Nanobody binding to a DUF411 domain-containing protein

The target is a DUF411 domain-containing protein from Synechococcales.

Target sequence: MTAYRTASCGCCKGWLDHLRANGFSVKDHVVADLEAVKSSLNVPGDLASCHTAKVAGFVIEGHVPAEAIDQLLRQRPAVVGIAVPGMPLGSPGMESSLRSESYTVYSFGRDGSRRTFLQIEA

Starting nanobody, numbered sequentially along the chain: QVQLQESGGGLVQSGGSLRLSCAASRNFDDIPRMGWYRQAPGNQRELVASINGDGITAYVDSVKGRFTISRDIAENTVYLQMNSLNPEDTAVYYCKGPIIRETILRYYWGKGTQVTVSS

Predicted structure:
Amino acid sequence: MTAYRTASCGCCKGWLDHLRANGFSVKDHVVADLEAVKSSLNVPGDLASCHTAKVAGFVIEGHVPAEAIDQLLRQRPAVVGIAVPGMPLGSPGMESSLRSESYTVYSFGRDGSRRTFLQIEA
Amino acid sequence: QVQLQESGGGLVQSGGSLRLSCAASRNFDDIPRMGWYRQAPGNQRELVASINGDGITAYVDSVKGRFTISRDIAENTVYLQMNSLNPEDTAVYYCKGPIIRETILRYYWGKGTQVTVSS
Repeated sequence: MTAYRTASCGCCKGWLDHLRANGFSVKDHVVADLEAVKSSLNVPGDLASCHTAKVAGFVIEGHVPAEAIDQLLRQRPAVVGIAVPGMPLGSPGMESSLRSESYTVYSFGRDGSRRTFLQIEA
Repeated sequence: QVQLQESGGGLVQSGGSLRLSCAASRNFDDIPRMGWYRQAPGNQRELVASINGDGITAYVDSVKGRFTISRDIAENTVYLQMNSLNPEDTAVYYCKGPIIRETILRYYWGKGTQVTVSS
């Protein structure tokens, strides 16, 4: 897996640690122009988050949990990738002792359309 | 409804060993990713070790070479063998797993088991 981030992204480390502790081999790639990377990978602007990754030909956008990646790799749907927009409380790298939010992992196609892939209940 | 039950915690001297078990209350159609977490007083709960559906294991650096996660699929049980324990390993240990029904994922946690390592 290859992850792309800016040098200034602090929350990205928590997500990378989550994936490594879950057995993903992650190459961390600091880039000057993350928006160019997202554009070249067809990440829709309304799903964009603080980091972008690639695994097995799929795009992983934002704080996606290891379990969602497991489902993606098992199902191998006809999508560009999956995304968690924003930084939901309780998502990987956004843990809180006070509370966790329910959030949605979306799949997205080449045309930028999105669909529910997995709903994470708090 | 799935329930996770940890056992095997206790008091052990530094350098000792413990084996934790996490039994699930039902069989799964798919073999899920499972993880062991620990929480020391005043700290957040942290992942220690994981095992995925294919049996691939991973560990945080602080426990590599000392802890081993394993799974008995027939018994619906995940284990954590903890060797060369030191006082920094003192924590409540939890197991965690997902249940996925259609497109909905819910995480389930055990109640935890106390591990105390005396110097």

Every structure and binding effect described here is computed, not measured.

The first step puts leucine in place of the nanobody's Arg33 (CDR1), arginine in place of Pro98 and asparagine in place of Tyr107 (both CDR3). Arg33 forms a salt bridge with the target's Asp70 and a hydrogen bond to its Asn22 backbone, while Pro98 and Tyr107 lie against its Glu67. The variant scores far below the starting design and is dropped. No reliable pose emerges, possibly because the salt bridge and the cover over Glu67 are disturbed together.

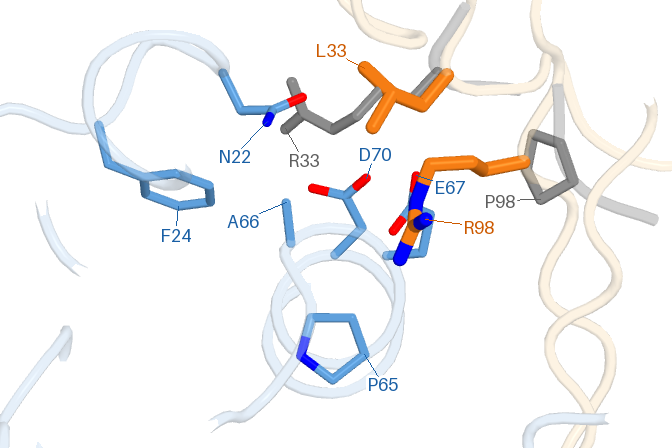
Leucine at 33 and arginine at 98, overlaid on the earlier pose near target Asn22, Glu67 and Asp70, with old side chains gray, new ones orange and target residues blue. These views use one predicted model apiece and draw its polar contacts as dashes; the text counts only contacts that most of the models share.

Next come methionine in place of Leu105, aspartate in place of Arg106 and serine in place of Tyr107. This CDR3 stretch covers the target's Glu67, Leu118 and Ile120, and Arg106 pairs with its Glu121. The swaps are predicted to impair binding severely, leaving no dependable pose. Aspartate would face a like charge, and serine offers little packing surface, so either could contribute.

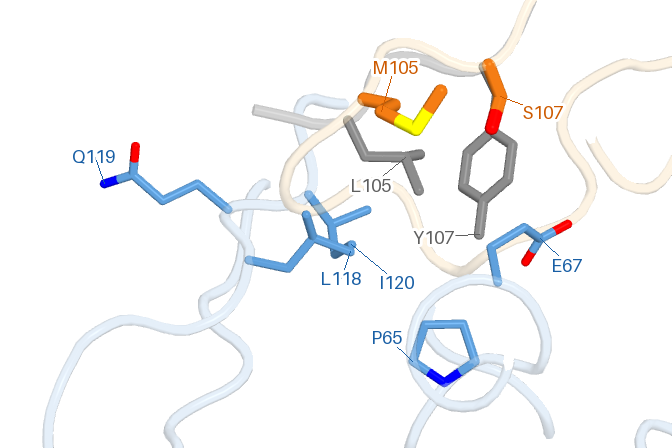
Methionine at 105 and serine at 107, overlaid on the earlier pose near target Glu67, Leu118 and Ile120.

The third step tries serine in place of Arg33, asparagine in place of Ile100 and tryptophan in place of Leu105. Besides the Asp70 salt bridge, this involves Ile100's contact with the target's Gln71 and Leu105's backbone hydrogen bonds to its Gln119 and Glu121. The variant is predicted to bind much more weakly, and its placement is uncertain. Serine is short and uncharged, and tryptophan may crowd the target's strand.

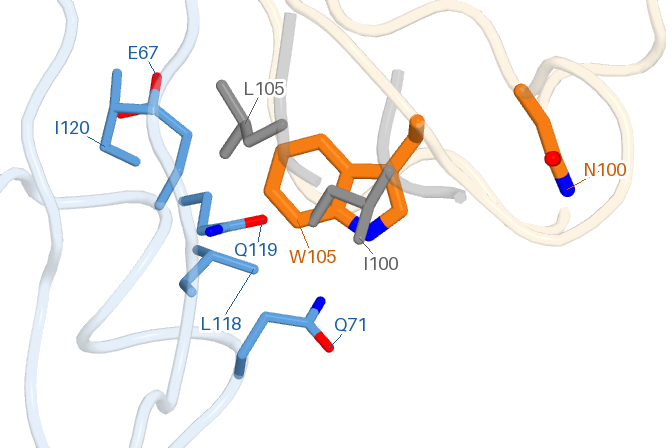
Tryptophan at 105 and asparagine at 100, overlaid on the earlier pose near target Gln71, Leu118 and Ile120.

Tryptophan in place of Asp30 (CDR1) comes with phenylalanine in place of Ala58 (CDR2) and arginine in place of Thr103 (CDR3). The old residues meet the target's Arg74, Asn22 and Gln119 backbone, respectively. This design scores far below the start. Trp30 spreads over the target's Asp70, Gln71 and Arg74, Phe58 meets its Arg20 and Ala21, and Arg103 reaches its Thr116 backbone. These gains apparently cannot offset losing Asp30's salt bridge and the close packing around Asn22.

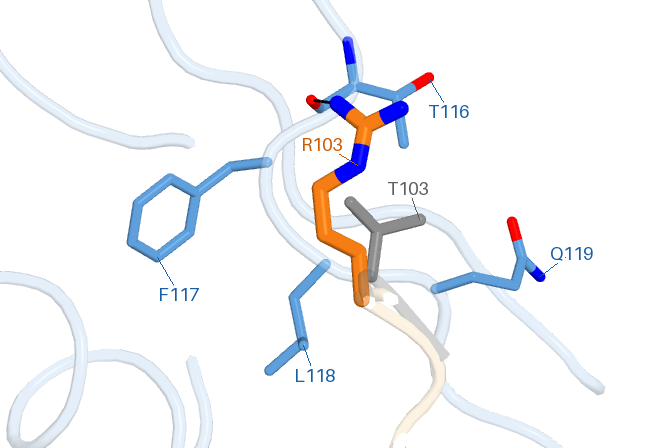
Arginine at 103 beside target Thr116, Leu118 and Gln119.

The fifth step has lysine in place of Arg33, histidine in place of Pro98 and phenylalanine in place of Thr103, residues that engage the target's Asn22, Asp70, Glu67 and Gln119. Predicted binding falls sharply. Lys33 still bridges to Asp70 and hydrogen-bonds to Asn22, and the other two keep their partners. However, packing on the target's Asn22, Ala66 and Gln71 is lost. Charge alone may not substitute for arginine's broad, flat end group.

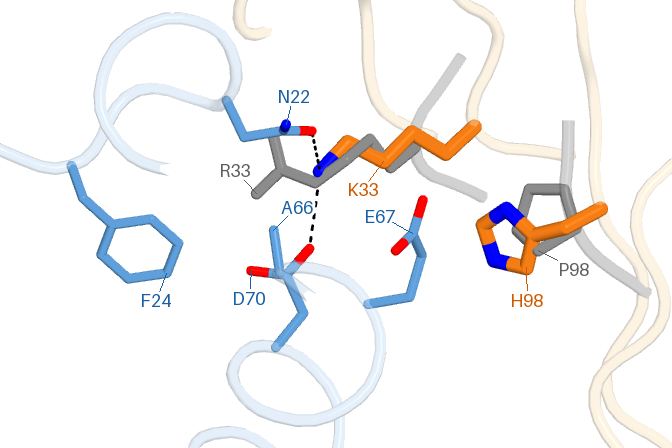
Lysine at 33 and histidine at 98 near target Asn22, Ala66, Glu67 and Asp70.

Tryptophan in place of Arg33 is then combined with leucine in place of Ala58 and asparagine in place of Ile100. The first two old residues touch the target's Asn22, and the third its Gln71. The result scores far below the start. In a shifted pose, Trp33 hydrogen-bonds to the target's Asn22 and Glu67, Asn100 to its Gln71, and Leu58 lies on its Arg20 and Ala21. The missing Asp70 salt bridge and the bulk at 58 are plausible costs.

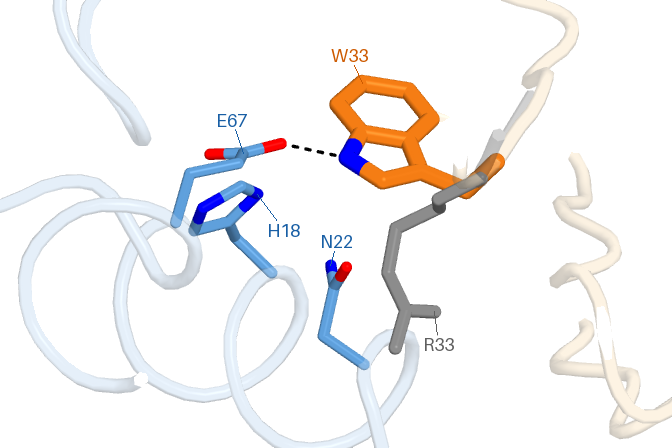
Tryptophan at 33 near target His18, Asn22 and Glu67, with the old binder overlaid on the new pose.

The seventh step uses arginine in place of Ile100, isoleucine in place of Thr103 and tyrosine in place of Leu105, where CDR3 meets the target's Gln71 and its strand around Gln119. Predicted binding is essentially unchanged, so the start remains the working design. The nanobody shifts: Arg100 and Ile103 find no stable partner, and Tyr105 keeps only the backbone link to Gln119. Arg33 gains packing on the target's Glu67 and Asp70, which may compensate.

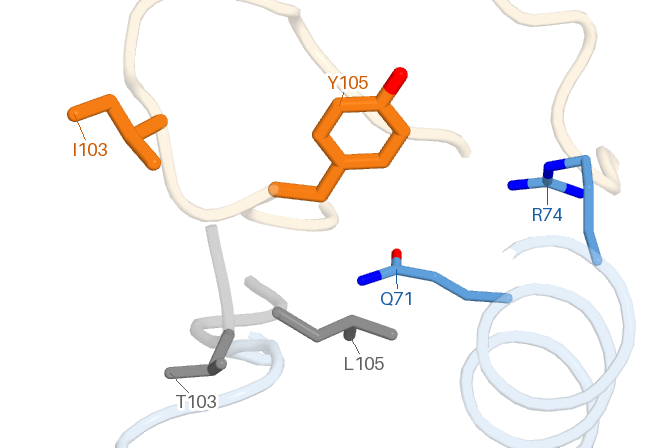
Tyrosine at 105 and isoleucine at 103 with target Gln71 and Arg74, the old binder overlaid on the new pose.

Leucine in place of Arg33, phenylalanine in place of Leu105 and proline in place of Tyr107 follow. The old residues hold the target's Asp70, Glu67 and Ile120, among others. The variant is predicted to bind far more weakly, with no trustworthy pose. Since a ring at 105 was just tolerated, the lost charge at 33 and the backbone constraint of proline seem likelier causes.

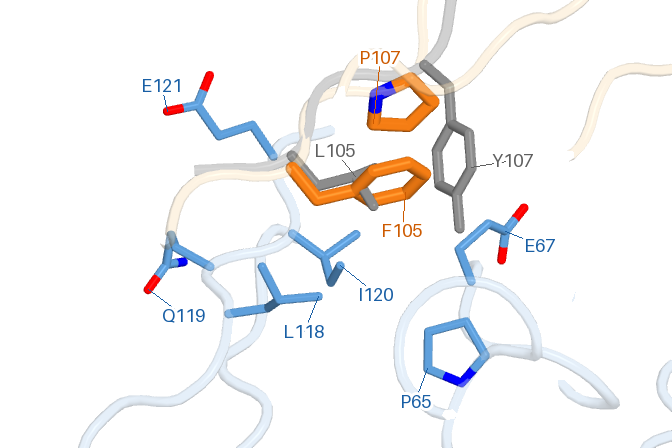
Phenylalanine at 105 and proline at 107 near target Glu67, Leu118 and Ile120.

The ninth step puts glycine in place of Ala58, tyrosine in place of Pro98 and glycine in place of Thr103. The old residues contact the target's Asn22, Glu67 and Gln119 backbone. The combination is predicted to improve binding and becomes the working design. Tyr98 stays on Glu67 and adds a hydrogen bond to the target's Asp70, while Gly103 keeps the backbone bond. Gly58 only grazes the target, perhaps making room for the nanobody's Ser50, which now hydrogen-bonds to Asn22. No swap can be credited separately.

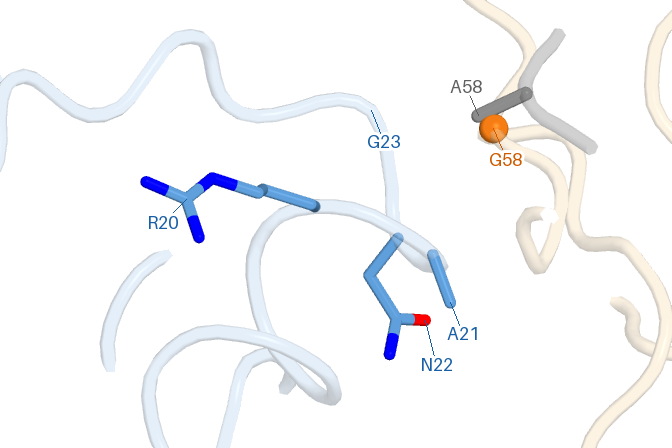
Glycine at 58 beside target Arg20, Ala21, Asn22 and Gly23.

On that design come phenylalanine in place of Asp54 (CDR2), glutamate in place of Arg101 (CDR3) and histidine in place of Tyr107. Only Tyr107 has steady contacts, hydrogen-bonding to the target's Glu67 and packing on its Ile120. The variant scores level with the working design and is not kept. Phe54 reaches the target's Leu73 and Arg74, Glu101 stays free, and His107 brushes its Glu121 and Ala122. The nanobody's Asn52 gains a bond to Asp70 while Ser50 loses one to Ala21, so gains and losses may cancel.

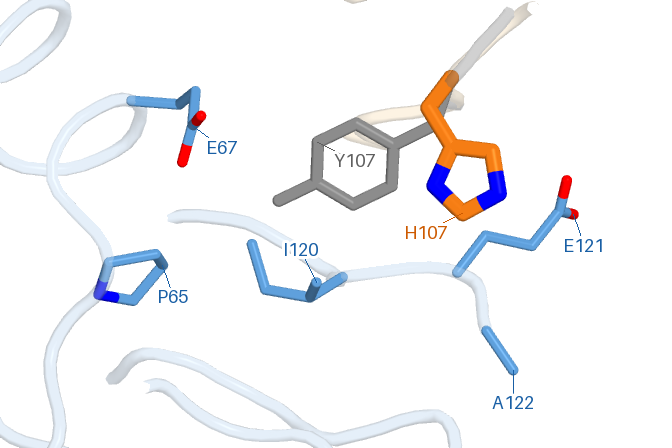
Histidine at 107 near target Glu67, Ile120, Glu121 and Ala122.

The eleventh step brings histidine in place of Arg33, serine in place of Gly58 and lysine in place of Tyr107. Arg33 and Tyr107 hold the target's Asp70 and Glu67, while Gly58 skims its Ala21 region. These swaps are predicted to impair binding. The pose moves, with His33 just reaching the target's Arg74, Ser58 out of contact and Lys107 resting on Glu67. Losing the arginine anchor probably lets the nanobody slide.

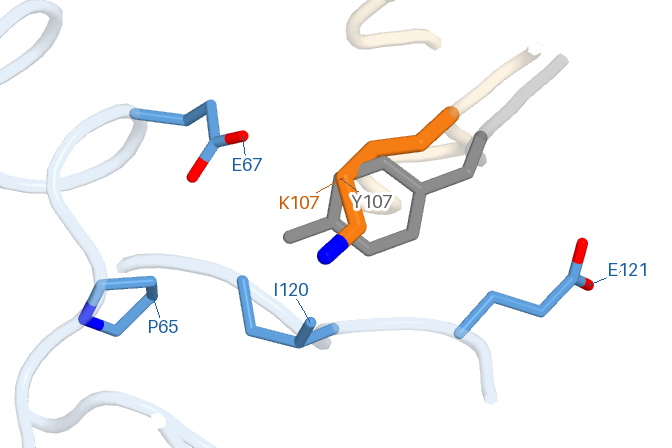
Lysine at 107 near target Pro65, Glu67, Ile120 and Glu121.

Tyrosine in place of Asp54, which has no steady partner, is tried with alanine in place of Gly58 and threonine in place of Gly103, restoring two starting residues near the target's Asn22 and Gln119. The design scores below the working one. Tyr54 makes no lasting contact, Ala58 again rests on Asn22, and Thr103 keeps the backbone bond. The hydrogen bonds from Ser50 to Asn22 and from Tyr98 to the target's Asp70 disappear, suggesting that one or both glycines permit a closer fit.

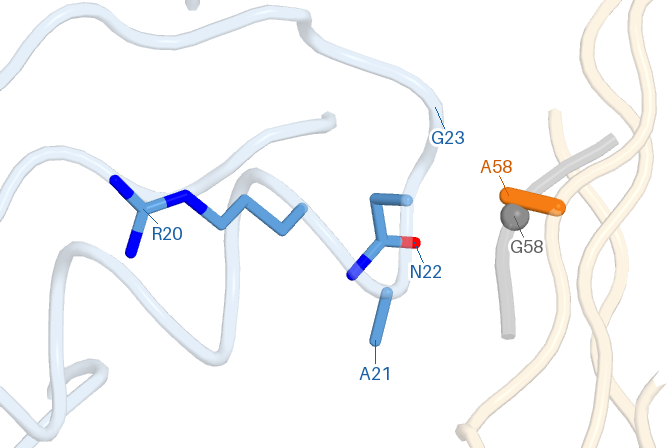
Alanine at 58 beside target Arg20, Ala21, Asn22 and Gly23.

The thirteenth step has phenylalanine in place of Ile31 and valine in place of Pro32, both in CDR1, with histidine in place of Tyr107. Ile31 has no steady contact, Pro32 grazes the target's Arg74, and Tyr107 binds its Glu67. The variant is predicted to bind more tightly and becomes the working design. Phe31 stays free and His107 sits lightly by the target's Glu121, but Val32 and Arg33 now pack on Glu67. The nanobody's Asn52 hydrogen-bonds to the target's Asp70 as Tyr98 lets go, and Tyr59 gains a backbone bond to its Ala21. Replacing proline may let CDR1 settle closer.

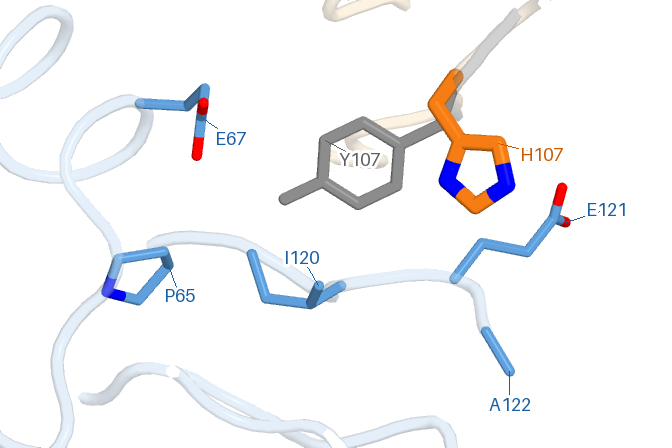
Histidine at 107 beside target Glu67, Ile120, Glu121 and Ala122.

Then come serine in place of Gly58, phenylalanine in place of Tyr98 and isoleucine in place of Gly103, at sites facing the target's Ala21, Glu67 and Gln119. The variant scores far below the working design. Ser58 hydrogen-bonds to the target's Ala21 and Gly23 backbone, Phe98 stays on Glu67, and Ile103 packs on its Thr116 and Gln119. Yet the bonds made by Asn52 and Tyr59 vanish, as does Leu105's contact with the target's Leu118. The added side chains may prop the surfaces apart.

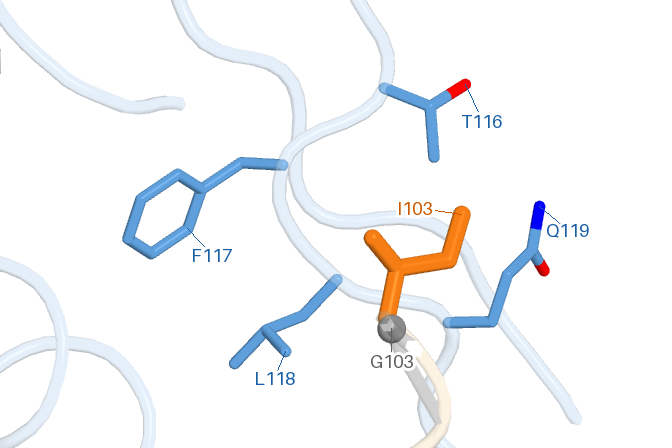
Isoleucine at 103 beside target Thr116, Leu118 and Gln119.

The fifteenth step tries serine in place of Val32, asparagine in place of Arg33 and glycine in place of Arg106. Val32 rests on the target's Glu67, and the arginines pair with its Asp70 and Glu121. The swaps are predicted to impair binding greatly, and no convincing pose remains. Removing two positive charges opposite an acidic surface is a likely reason.

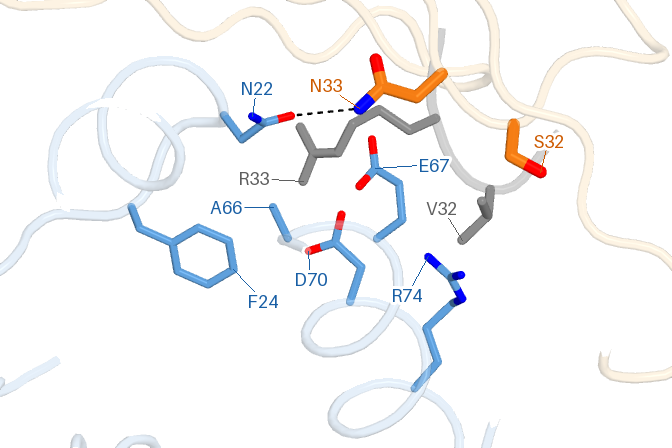
Asparagine at 33 and serine at 32 near target Asn22, Glu67, Asp70 and Arg74.

Leucine in place of Phe28 and tyrosine in place of Phe31 accompany valine in place of Ile100. The two CDR1 residues lack steady contacts, while Ile100 touches the target's Gln71 and Leu118. Predicted binding holds about even, and the working design stays. Val100 keeps both contacts, Leu28 stays free and Tyr31 brushes the target's Arg74, so the interface seems little disturbed.

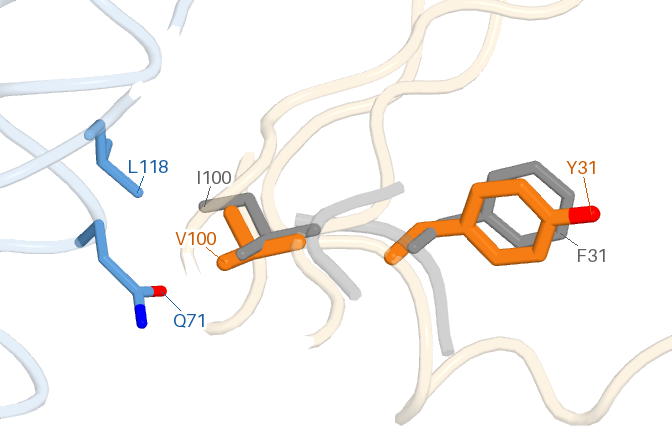
Valine at 100 and tyrosine at 31, with target Gln71 and Leu118.

The seventeenth step puts lysine in place of Arg33, phenylalanine in place of Tyr98 and lysine in place of Leu105. All three old residues touch the target's Glu67, and Leu105 also covers its Leu118 and Ile120. The design scores far below the working one and cannot be placed reliably. A charge on that nonpolar patch is probably costly, and lysine at 33 may again fit poorly.

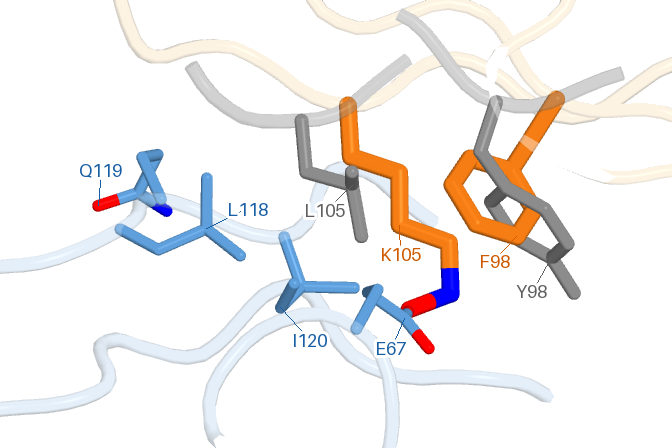
Lysine at 105 and phenylalanine at 98 near target Glu67, Leu118 and Ile120.

Glutamine in place of Arg33 comes with arginine in place of Ser50 (CDR2) and leucine in place of Ile100. Arg33 and Ser50 both hydrogen-bond to the target's Asn22, and Ile100 lies on its Gln71 and Leu118. The variant is predicted to bind much more weakly, with no settled pose. Glutamine cannot form the Asp70 salt bridge, and arginine may be too large for serine's space.

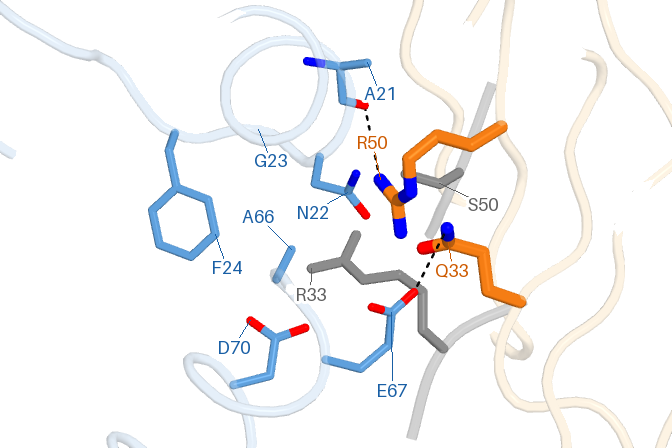
Glutamine at 33 and arginine at 50 near target Ala21, Asn22 and Asp70.

The best design is the one from the thirteenth step, carrying Phe31, Val32, Gly58, Tyr98, Gly103 and His107. It scores far above the start, and its interface is predicted with confidence.

Final sequence: QVQLQESGGGLVQSGGSLRLSCAASRNFDDFVRMGWYRQAPGNQRELVASINGDGITGYVDSVKGRFTISRDIAENTVYLQMNSLNPEDTAVYYCKGYIIREGILRHYWGKGTQVTVSS

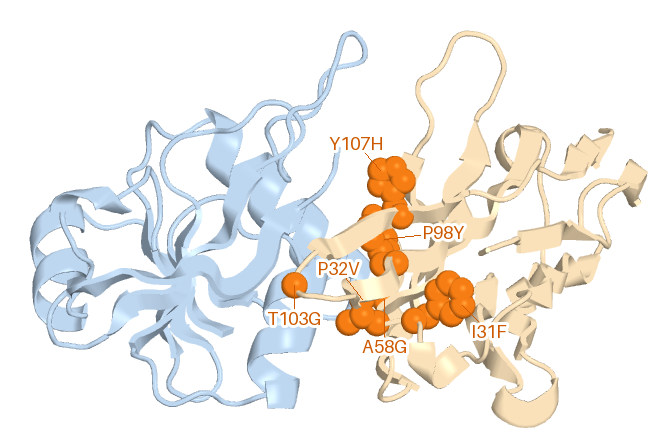
The whole final complex, with the target pale blue, the nanobody pale orange and side chains that differ from the start as orange spheres.

On this target, the predictions favor arginine at nanobody position 33, spanning the target's Asn22, Glu67 and Asp70. Every variant without it scores lower, including those with lysine, although it is never changed alone. Around it they favor valine at 32 and tyrosine at 98 against Glu67, and asparagine at 52 bonding to Asp70. Near the target's Ala21 and Asn22, they favor small residues, serine at 50 and glycine at 58, with framework Leu47 and the Tyr59 backbone close against the helix.

Along the target's strand from Leu118 to Ile120 and the following Glu121, the predictions favor backbone pairing through CDR3, with glycine at 103, leucine at 105 and arginine at 106. Isoleucine or valine suits 100, and histidine or tyrosine suits 107. Since all swaps are made in groups, these preferences are inferences. The changes to avoid appear to be removing either interface arginine, adding bulk at 50 or 58, placing a charge at 105, and gaining local contacts at the expense of the surrounding hydrogen bonds.